# Fitting an antibody to a phage tail assembly chaperone-like protein

The binder, an antibody Fv, covers a largely helical surface and its neighbouring loops on a phage tail assembly chaperone-like domain-containing protein from Gammaproteobacteria. All structures and outcomes here are computed, not measured.

Target sequence: METQSFAYDENDLVTQSRWAEVRAIRDAKLSGADALMNLAMDSGLETVAIAEYRQALRNIPQTYNQPDDVVWPQKPLLPQASA

Starting antibody: VH: QVQLVQSGAEVKKPGASVKVSCKASGYTFTKGFIHWVRQAPGQGLEYMGWISPNSGITNYAQKFQGRVTMTRDTSISTVYMEVRRLRSDDTAVYYCATLGPRGLVWGQGTLVTVSS VL: DIVMTQSPSSLSASVGDRVTITCRASQNISKLLHWYQHEPGKAPKLLIYAASNLKGGVTSRFSGSGSGTDFTLTISTLQPEDFATYYCLQAYSAFLTFGGGTKVDIK

Modelled complex:
């Protein structure tokens, strides 16, 4: 049912540029998640929620058809010390 | 239609700060970045950085790191760009811009003059 | 950063001349390059978007071509209102970069 835009369509230009903006936000959030992962590993804390968060961020371009529909996953809190 | 309206011209002394506002209308304010660009007399367009109004995340060009702060107030669809510790070579027209249906939509520009 | 190298930095031309301006990107930016006309004291005016698409309302004397790293703006028959400065802009990344500009002066 959706019509594919021509490469010259104004909406196609906006969509491509908005995906660049979405990727910029994702990359910023991935950097923050890397810092959180390093802290958790250095402190002997569980990392599963951080890894799941990273995967959700990486999947954003496959999860959403339109950049304006993106709902960002919530950054996990630093977990309690294991055992 | 997408429109960006900036605050008026300012005259500042070296060492002062300036805060330029950019009010957006005609679209969902949280759907795209606001970019800031300036042009000093006799110079080309100089990119300063962007702010995401949705997240508040910013990215500043290296030249402006430490002197520029971008913020937003989503309740009035407005972003702010502040330059601290102004120097005479900060004299320029400052533009905000956002992605509209026909490419970037520019604000009207704000002249900031820095003189003794 | 994606570096945009624009040439020439200035040129002198007469009404009726054909003018060609180039931009080269430091990496592949697909067709996500835009051309702007800029007159001092006004906001930049979009001419060509996505390398080759004429913005509605812009005179067909302007045309654009290229993809990847090499891009060209052409003014087929220069008119008095075309004496301005022209900039390319890449929007492939969210961190925008401009070419250095090309000032087109009356010969």
């Amino acid at each position: 049912m959706e019509t594919q835009s021509f490469a010259y369509d104004e909406n196609d230009l906006v969509t491509q540029s908005r995906w660049a903006e979405v990727r910029a936000i994702r990359d910023a959030k991935l950097s923050g998640a890397d810092a959180l992962m390093n802290l958790a590993m250095d402190s002997g804390l569980e990392t599963v929620a951080i890894a799941e968060y990273r995967q959700a961020l990486r999947n954003i371009p496959q999860t959403y058809n339109q950049p304006d529909d993106v709902v960002w996953p919530q950054k996990p809190l630093l977990p309690q010390a294991s055992a | 239609q997408v429109q960006l309206v900036q605050s008026g011209a300012e005259v500042k002394k070296p060492g002062a700060s300036v805060k330029v506002s950019c009010k957006a209308s005609g679209y969902t304010f949280t759907k795209g970045f606001i970019h800031w660009v300036r042009q000093a007399p006799g110079q080309g367009l100089e990119y300063m950085g962007w702010i995401s109004p949705n997240s508040g995340i910013t990215n500043y060009a290296q030249k402006f790191q430490g002197r520029v702060t971008m913020t937003r107030d989503t309740s009035i669809s407005t972003v702010y760009m502040e330059v601290r510790r102004l120097r005479s070579d900060d004299t320029a027209v400052y533009y905000c811009a956002t992605l509209g249906p026909r490419g970037l939509v520019w604000g009207q520009g704000t002249l900031v003059t820095v003189s003794s | 950063d994606i570096v945009m190298t624009q040439s020439p930095s200035s040129l002198s031309a007469s009404v009726g001349d054909r003018v060609t301006i180039t931009c080269r990107a430091s990496q592949n930016i697909s067709k996500l390059l835009h051309w702007y006309q800029h007159e001092p004291g006004k906001a930049p005016k979009l001419l060509i978007y996505a390398a080759s698409n004429l913005k509605g309302g812009v005179t067909s004397r302007f045309s654009g071509s290229g993809s990847g790293t090499d891009f060209t703006l052409t003014i087929s028959t220069l008119q008095p209102e075309d004496f301005a400065t022209y900039y390319c802009l890449q929007a492939y990344s969210a961190f925008l970069t401009f070419g250095g500009g090309t000032k087109v002066d009356i010969k």

Residues are numbered sequentially along each chain, not by an antibody scheme. Each mutant is made from the running best and compared with it.

## 1. Light-chain A50D

Light-chain A50, in CDR-L2, grazes target L13. Does binding rise when it becomes aspartate?

Prediction: No, it stays about flat, and the edit is set aside. The aspartate rests against target L13, and heavy-chain I57 reaches target K29, but the added contact brings no clear benefit.

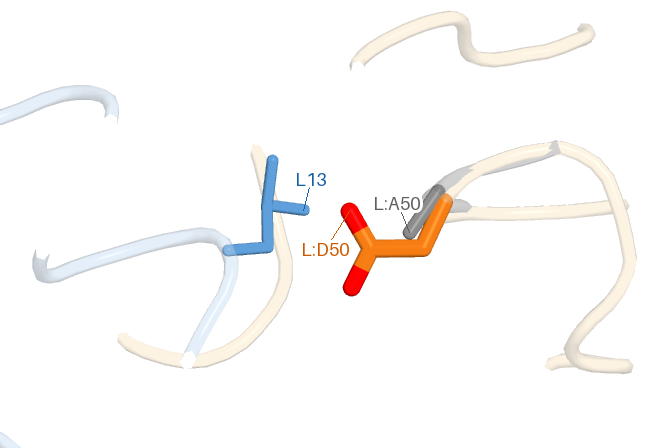
Light-chain A50D beside target L13, with the old side chain overlaid in gray, the new one orange and target residues blue. Throughout, dashed lines are the polar contacts of just the one model drawn; a bond that most other predictions lack is treated as absent in the text.

## 2. Heavy-chain P101G

Heavy-chain P101, in CDR-H3, lies just within reach of target E10 and V14. Does glycine here weaken or strengthen binding?

Prediction: It strengthens binding, and this mutant becomes the running best. Glycine only skims target V14, so contacts do not explain the gain. A freer backbone may suit the loop in this particular pose.

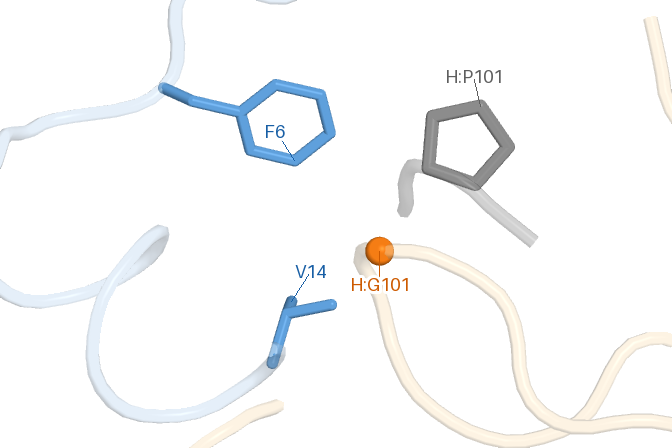
Heavy-chain P101G near target F6 and V14.

## 3. Heavy-chain F33Y and L99D

Heavy-chain F33, in CDR-H1, lies against target E21, A24 and I25, with a backbone hydrogen bond to E21. Heavy-chain L99, in CDR-H3, brushes target S17, R18 and E21. Is this mutant the better binder?

Prediction: No, it is far worse, with no reliable docking arrangement, and is dropped. Aspartate could be repelled by target E21, and the tyrosine hydroxyl might crowd the helix. Either edit could be responsible.

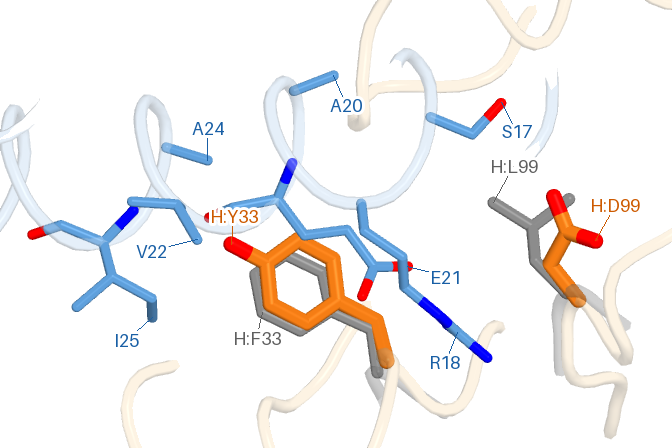
Heavy-chain F33Y and L99D, overlaid on the earlier pose near target S17, R18, E21 and I25.

## 4. Heavy-chain W50L and G100R, light-chain N53D

Heavy-chain W50, in CDR-H2, covers target A24 and I25, while heavy-chain G100 grazes target V14. Light-chain N53 has no lasting contact. How do these edits change affinity?

Prediction: They probably lower it sharply, and all are discarded. The mutant finds no dependable pose. Losing an aromatic face or forcing arginine into a glycine's space could hurt, though the edits cannot be separated.

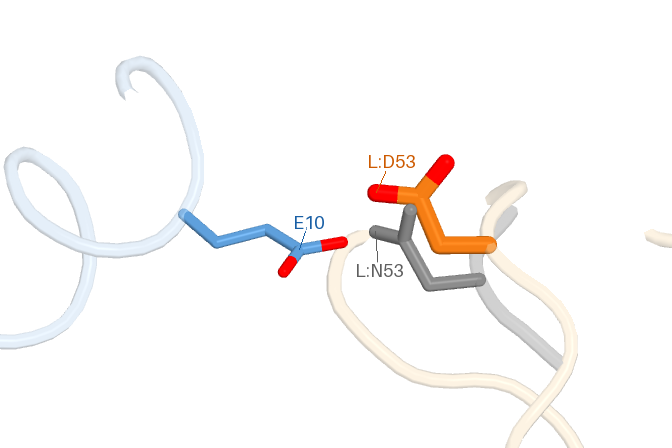
Light-chain N53D, overlaid on the earlier pose near target E10.

## 5. Heavy-chain F33L, light-chain A91L

Heavy-chain F33 still sits on target E21, A24 and I25. Light-chain A91, in CDR-L3, has only slight contact with target S17. Does binding rise with leucine at both positions?

Prediction: Yes, it rises, and both edits join the running best. Heavy-chain L33 keeps the contacts with target E21 and I25, including the hydrogen bond, and light-chain L91 gains a backbone hydrogen bond to target S17.

Heavy-chain L99 settles against target S17 and R18, and heavy-chain K31 bonds to the backbone of target D68, although heavy-chain I57 leaves target I25. Together the leucines seem to seat the helix more snugly.

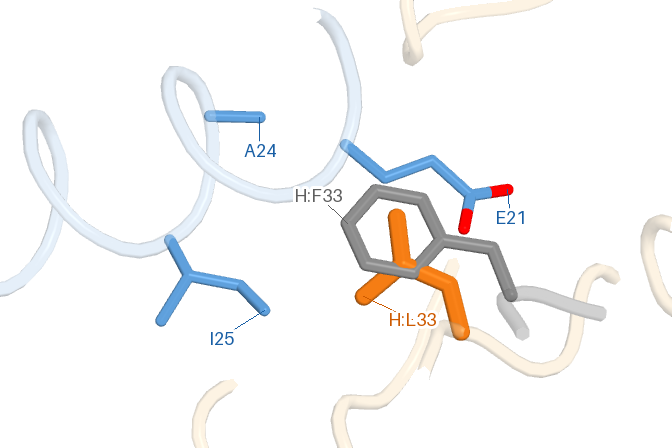
Heavy-chain F33L beside target E21, A24 and I25.

## 6. Heavy-chain L99A, light-chain L91I

Heavy-chain L99 now presses on target S17, R18 and E21, with a backbone hydrogen bond to R18. Light-chain L91 bonds to target S17. Do these edits weaken or strengthen binding?

Prediction: They weaken it greatly and are not kept. No convincing complex emerges. Alanine probably leaves a gap at the centre of the interface, and isoleucine's branch near the backbone may disturb the bond to target S17.

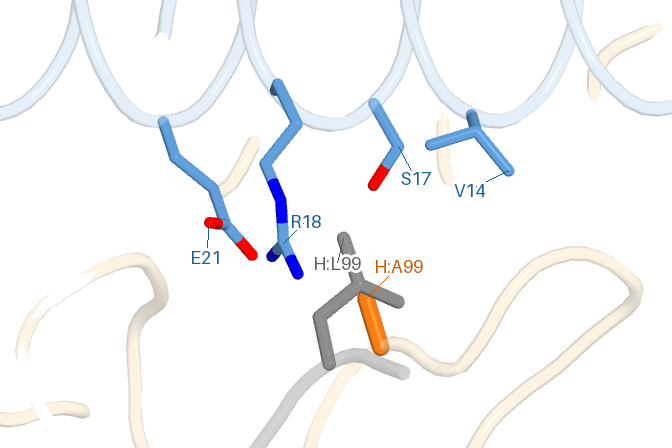
Heavy-chain L99A with target V14, S17, R18 and E21.

## 7. Heavy-chain L33M and I57G

Heavy-chain L33 meets target E21 and I25, and heavy-chain I57, in CDR-H2, leans on target K29. Is this mutant the better binder?

Prediction: No, it is worse, so the running best stands. Methionine touches the same residues but loses the backbone hydrogen bond to target E21, while glycine makes no consistent contact. Either loss could loosen the hold on the helix.

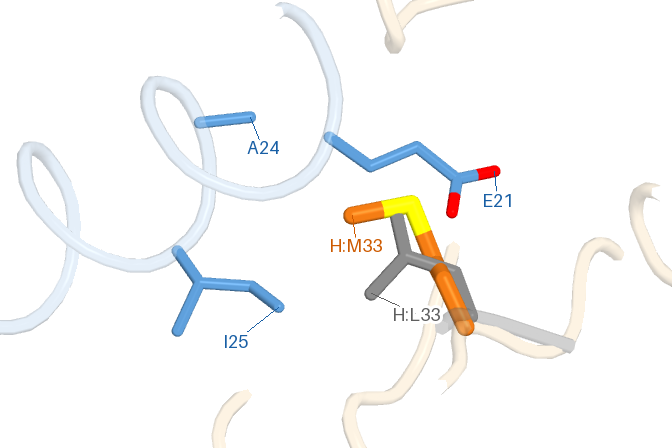
Heavy-chain L33M beside target E21, A24 and I25.

## 8. Heavy-chain L33W and N54F

Heavy-chain L33 rests on target E21 and I25, while heavy-chain N54, in CDR-H2, just reaches target W72. How do two aromatic replacements change affinity?

Prediction: They probably lower it a great deal, and neither is retained. The binder's placement becomes uncertain. Tryptophan may be too bulky where phenylalanine and leucine both fit, but the ring at heavy-chain 54 could also interfere.

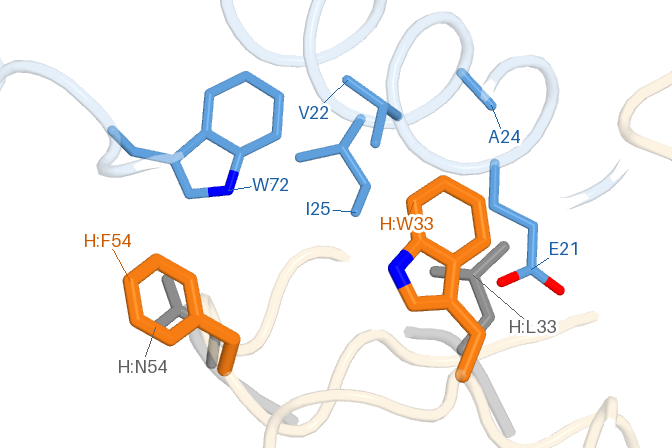
Heavy-chain L33W and N54F, overlaid on the earlier pose near target E21, I25 and W72.

## 9. Light-chain A94S

Light-chain A94, in CDR-L3, nestles against target E21. Does binding rise with serine there?

Prediction: No, it falls, and alanine stays. Serine touches the same glutamate without gaining a hydrogen bond. Its hydroxyl may be partly shielded from water with no partner to compensate.

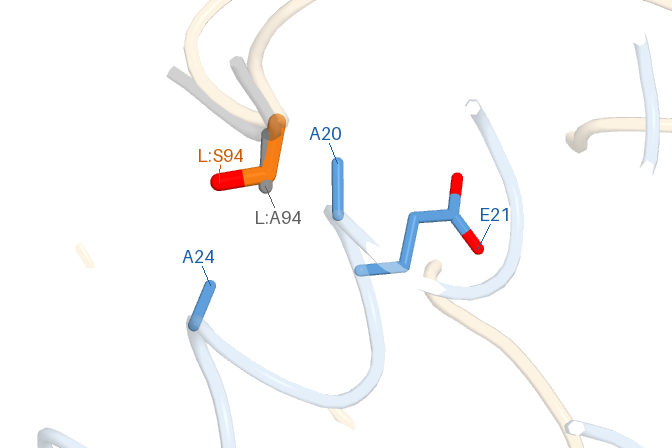
Light-chain A94S near target A20, E21 and A24.

## 10. Heavy-chain W50Y, light-chain Y49L

Heavy-chain W50 lies over target A24 and I25. Light-chain Y49, a framework residue, has no steady contact at this stage. Do these edits weaken or strengthen binding?

Prediction: They strengthen it, giving a new running best. The tyrosine only brushes target A24 and I25, while the leucine meets target E10. Heavy-chain K31 adds a hydrogen bond to the backbone of target V70, heavy-chain I57 regains target I25, and light-chain L32 loses target L13. The two smaller side chains may let their neighbours settle closer.

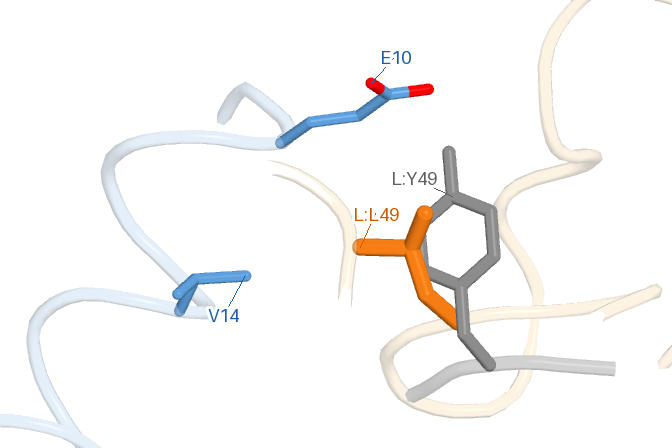
Light-chain Y49L near target E10 and V14.

## 11. Heavy-chain S52D and G101P, light-chain A50D

Heavy-chain S52, in CDR-H2, contacts target I25, and heavy-chain G101 skims target E10, N11 and V14. Light-chain A50 now rests on target L13. Is this mutant the better binder?

Prediction: Yes, it is better, and all three edits carry forward. The pose shifts, and the restored proline lies against target F6 and Y8, aromatic partners well suited to its ring. Both aspartates keep their predecessors' contacts. Heavy-chain K31 gains a backbone hydrogen bond to target R18, while light-chain L49 leaves target E10.

Since removing this proline helped earlier, its value probably depends on the pose, and no single edit can take the credit.

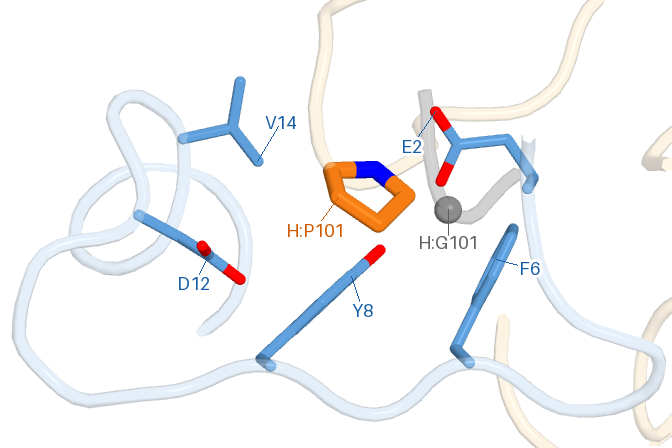
Heavy-chain G101P near target F6, Y8 and V14.

## 12. Heavy-chain L33P

Heavy-chain L33 sits against target E21 and I25. How does proline here change affinity?

Prediction: It probably lowers it drastically, and leucine remains. No trustworthy pose is found. Proline has less reach, lacks a backbone NH and restricts the chain, so it may distort CDR-H1 where it meets the helix.

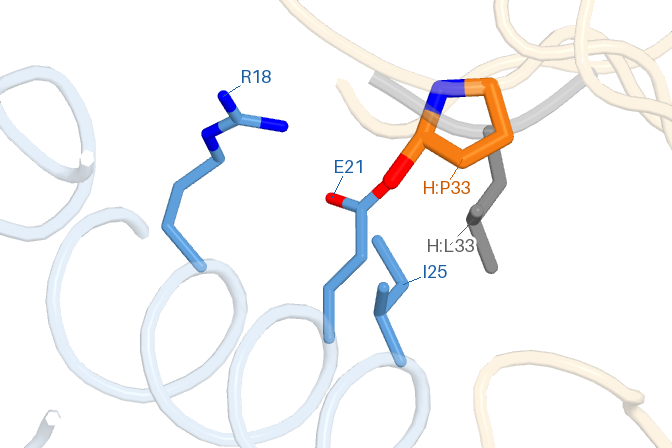
Heavy-chain L33P with target R18, E21 and I25.

## 13. Heavy-chain Y50R, light-chain Y92S and A94G

Heavy-chain Y50 grazes target A24 and I25, light-chain Y92 grazes target A20, and light-chain A94 rests on target E21. Does binding rise after these edits?

Prediction: No, it falls steeply, and the mutant is dropped. The complex has no well-defined arrangement. Arginine brings charge to a nonpolar patch, while the light-chain edits strip side-chain support from CDR-L3. Any of these could contribute.

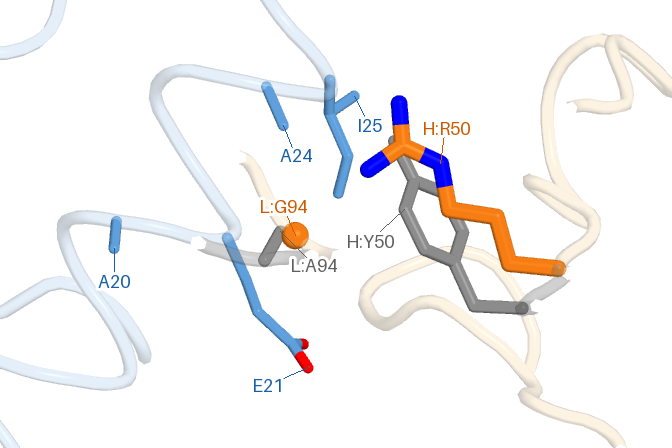
Light-chain A94G and heavy-chain Y50R near target A20, E21, A24 and I25.

## 14. Heavy-chain Y27N, K31D and G103I

In CDR-H1, heavy-chain Y27 contacts target F6. Heavy-chain K31 has a backbone hydrogen bond to target R18 and also bonds to the backbones of target D68 and V70. Heavy-chain G103, in CDR-H3, brushes target V14. Do these edits weaken or strengthen binding?

Prediction: They weaken it severely and are left behind. In a shifted pose, asparagine loses target F6, and aspartate keeps only the bond to target R18. Isoleucine meets target V14, heavy-chain L33 regains its bond to target E21, and light-chain L91 presses on target S17, but these gains fall short. Aspartate cannot donate hydrogen bonds as lysine does, and may be repelled by target D68 and D69.

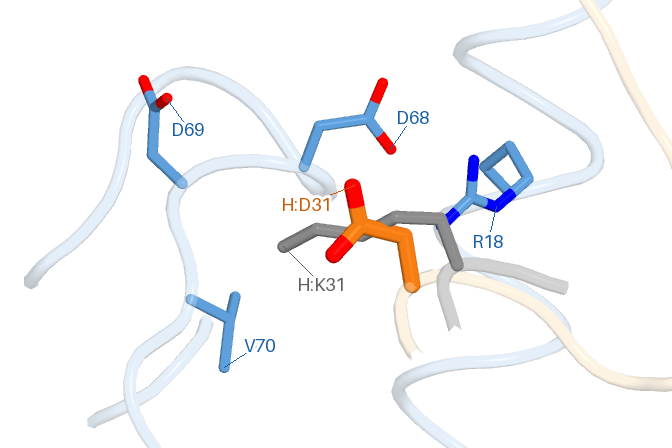
Heavy-chain K31D with target R18, D68, D69 and V70.

## 15. Heavy-chain T28K and R102Q

Heavy-chain T28 lightly touches target Q4 and S5, and heavy-chain R102 does the same at target V14. Is this mutant the better binder?

Prediction: No, it is comparable, and the running best is unchanged. Neither replacement holds a contact, suggesting that these positions contribute little in this pose.

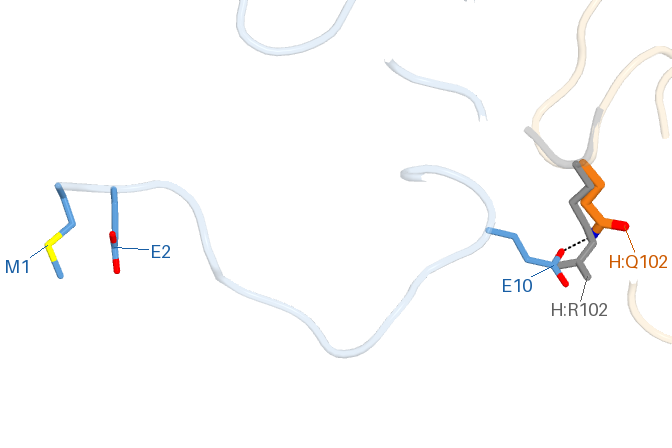
Heavy-chain R102Q near target M1, E2 and E10.

## What does this target want from a binder?

The overall best is mutant 11, with a confidently modelled interface and far better predicted binding than the start. It carries heavy-chain F33L, W50Y and S52D and light-chain Y49L, A50D and A91L, with proline back at heavy-chain 101.

Final antibody: VH: QVQLVQSGAEVKKPGASVKVSCKASGYTFTKGLIHWVRQAPGQGLEYMGYIDPNSGITNYAQKFQGRVTMTRDTSISTVYMEVRRLRSDDTAVYYCATLGPRGLVWGQGTLVTVSS VL: DIVMTQSPSSLSASVGDRVTITCRASQNISKLLHWYQHEPGKAPKLLILDASNLKGGVTSRFSGSGSGTDFTLTISTLQPEDFATYYCLQLYSAFLTFGGGTKVDIK

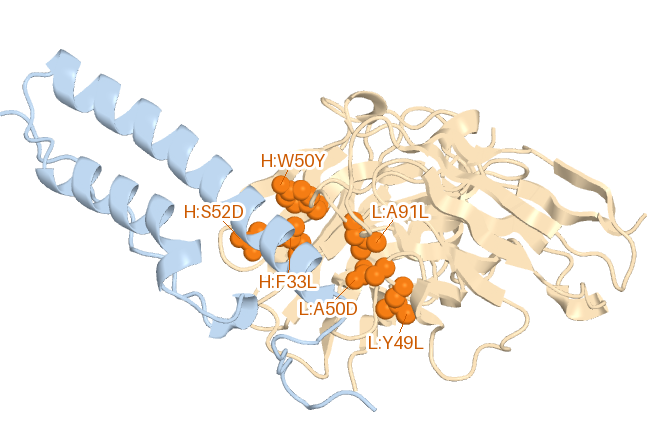
The final complex, with the target pale blue, the binder pale orange and side chains that differ from the start as orange spheres.

The predictions favor nonpolar side chains of moderate size along the target's helical face: heavy-chain L99 on V14, S17, R18 and E21, heavy-chain L33 on E21 and I25, and heavy-chain I57 on I25, A28 and K29. Light-chain 94 suits a small, nonpolar alanine beside target E21.

Hydrogen bonds complete the fit, from heavy-chain H35 to target E21 and light-chain L91 to target S17. Heavy-chain 31 appears to need a long, positive donor to reach the backbones of target D68 and V70. In the final pose, heavy-chain V2, Y27 and P101 gather around target F6, with the proline also covering target Y8.

The predictions argue most directly against proline at heavy-chain 33 and serine at light-chain 94. Combined edits also suggest avoiding tyrosine or tryptophan at heavy-chain 33, shrinking or charging heavy-chain 99, an acid at heavy-chain 31, and loss of the aromatic ring at heavy-chain 50.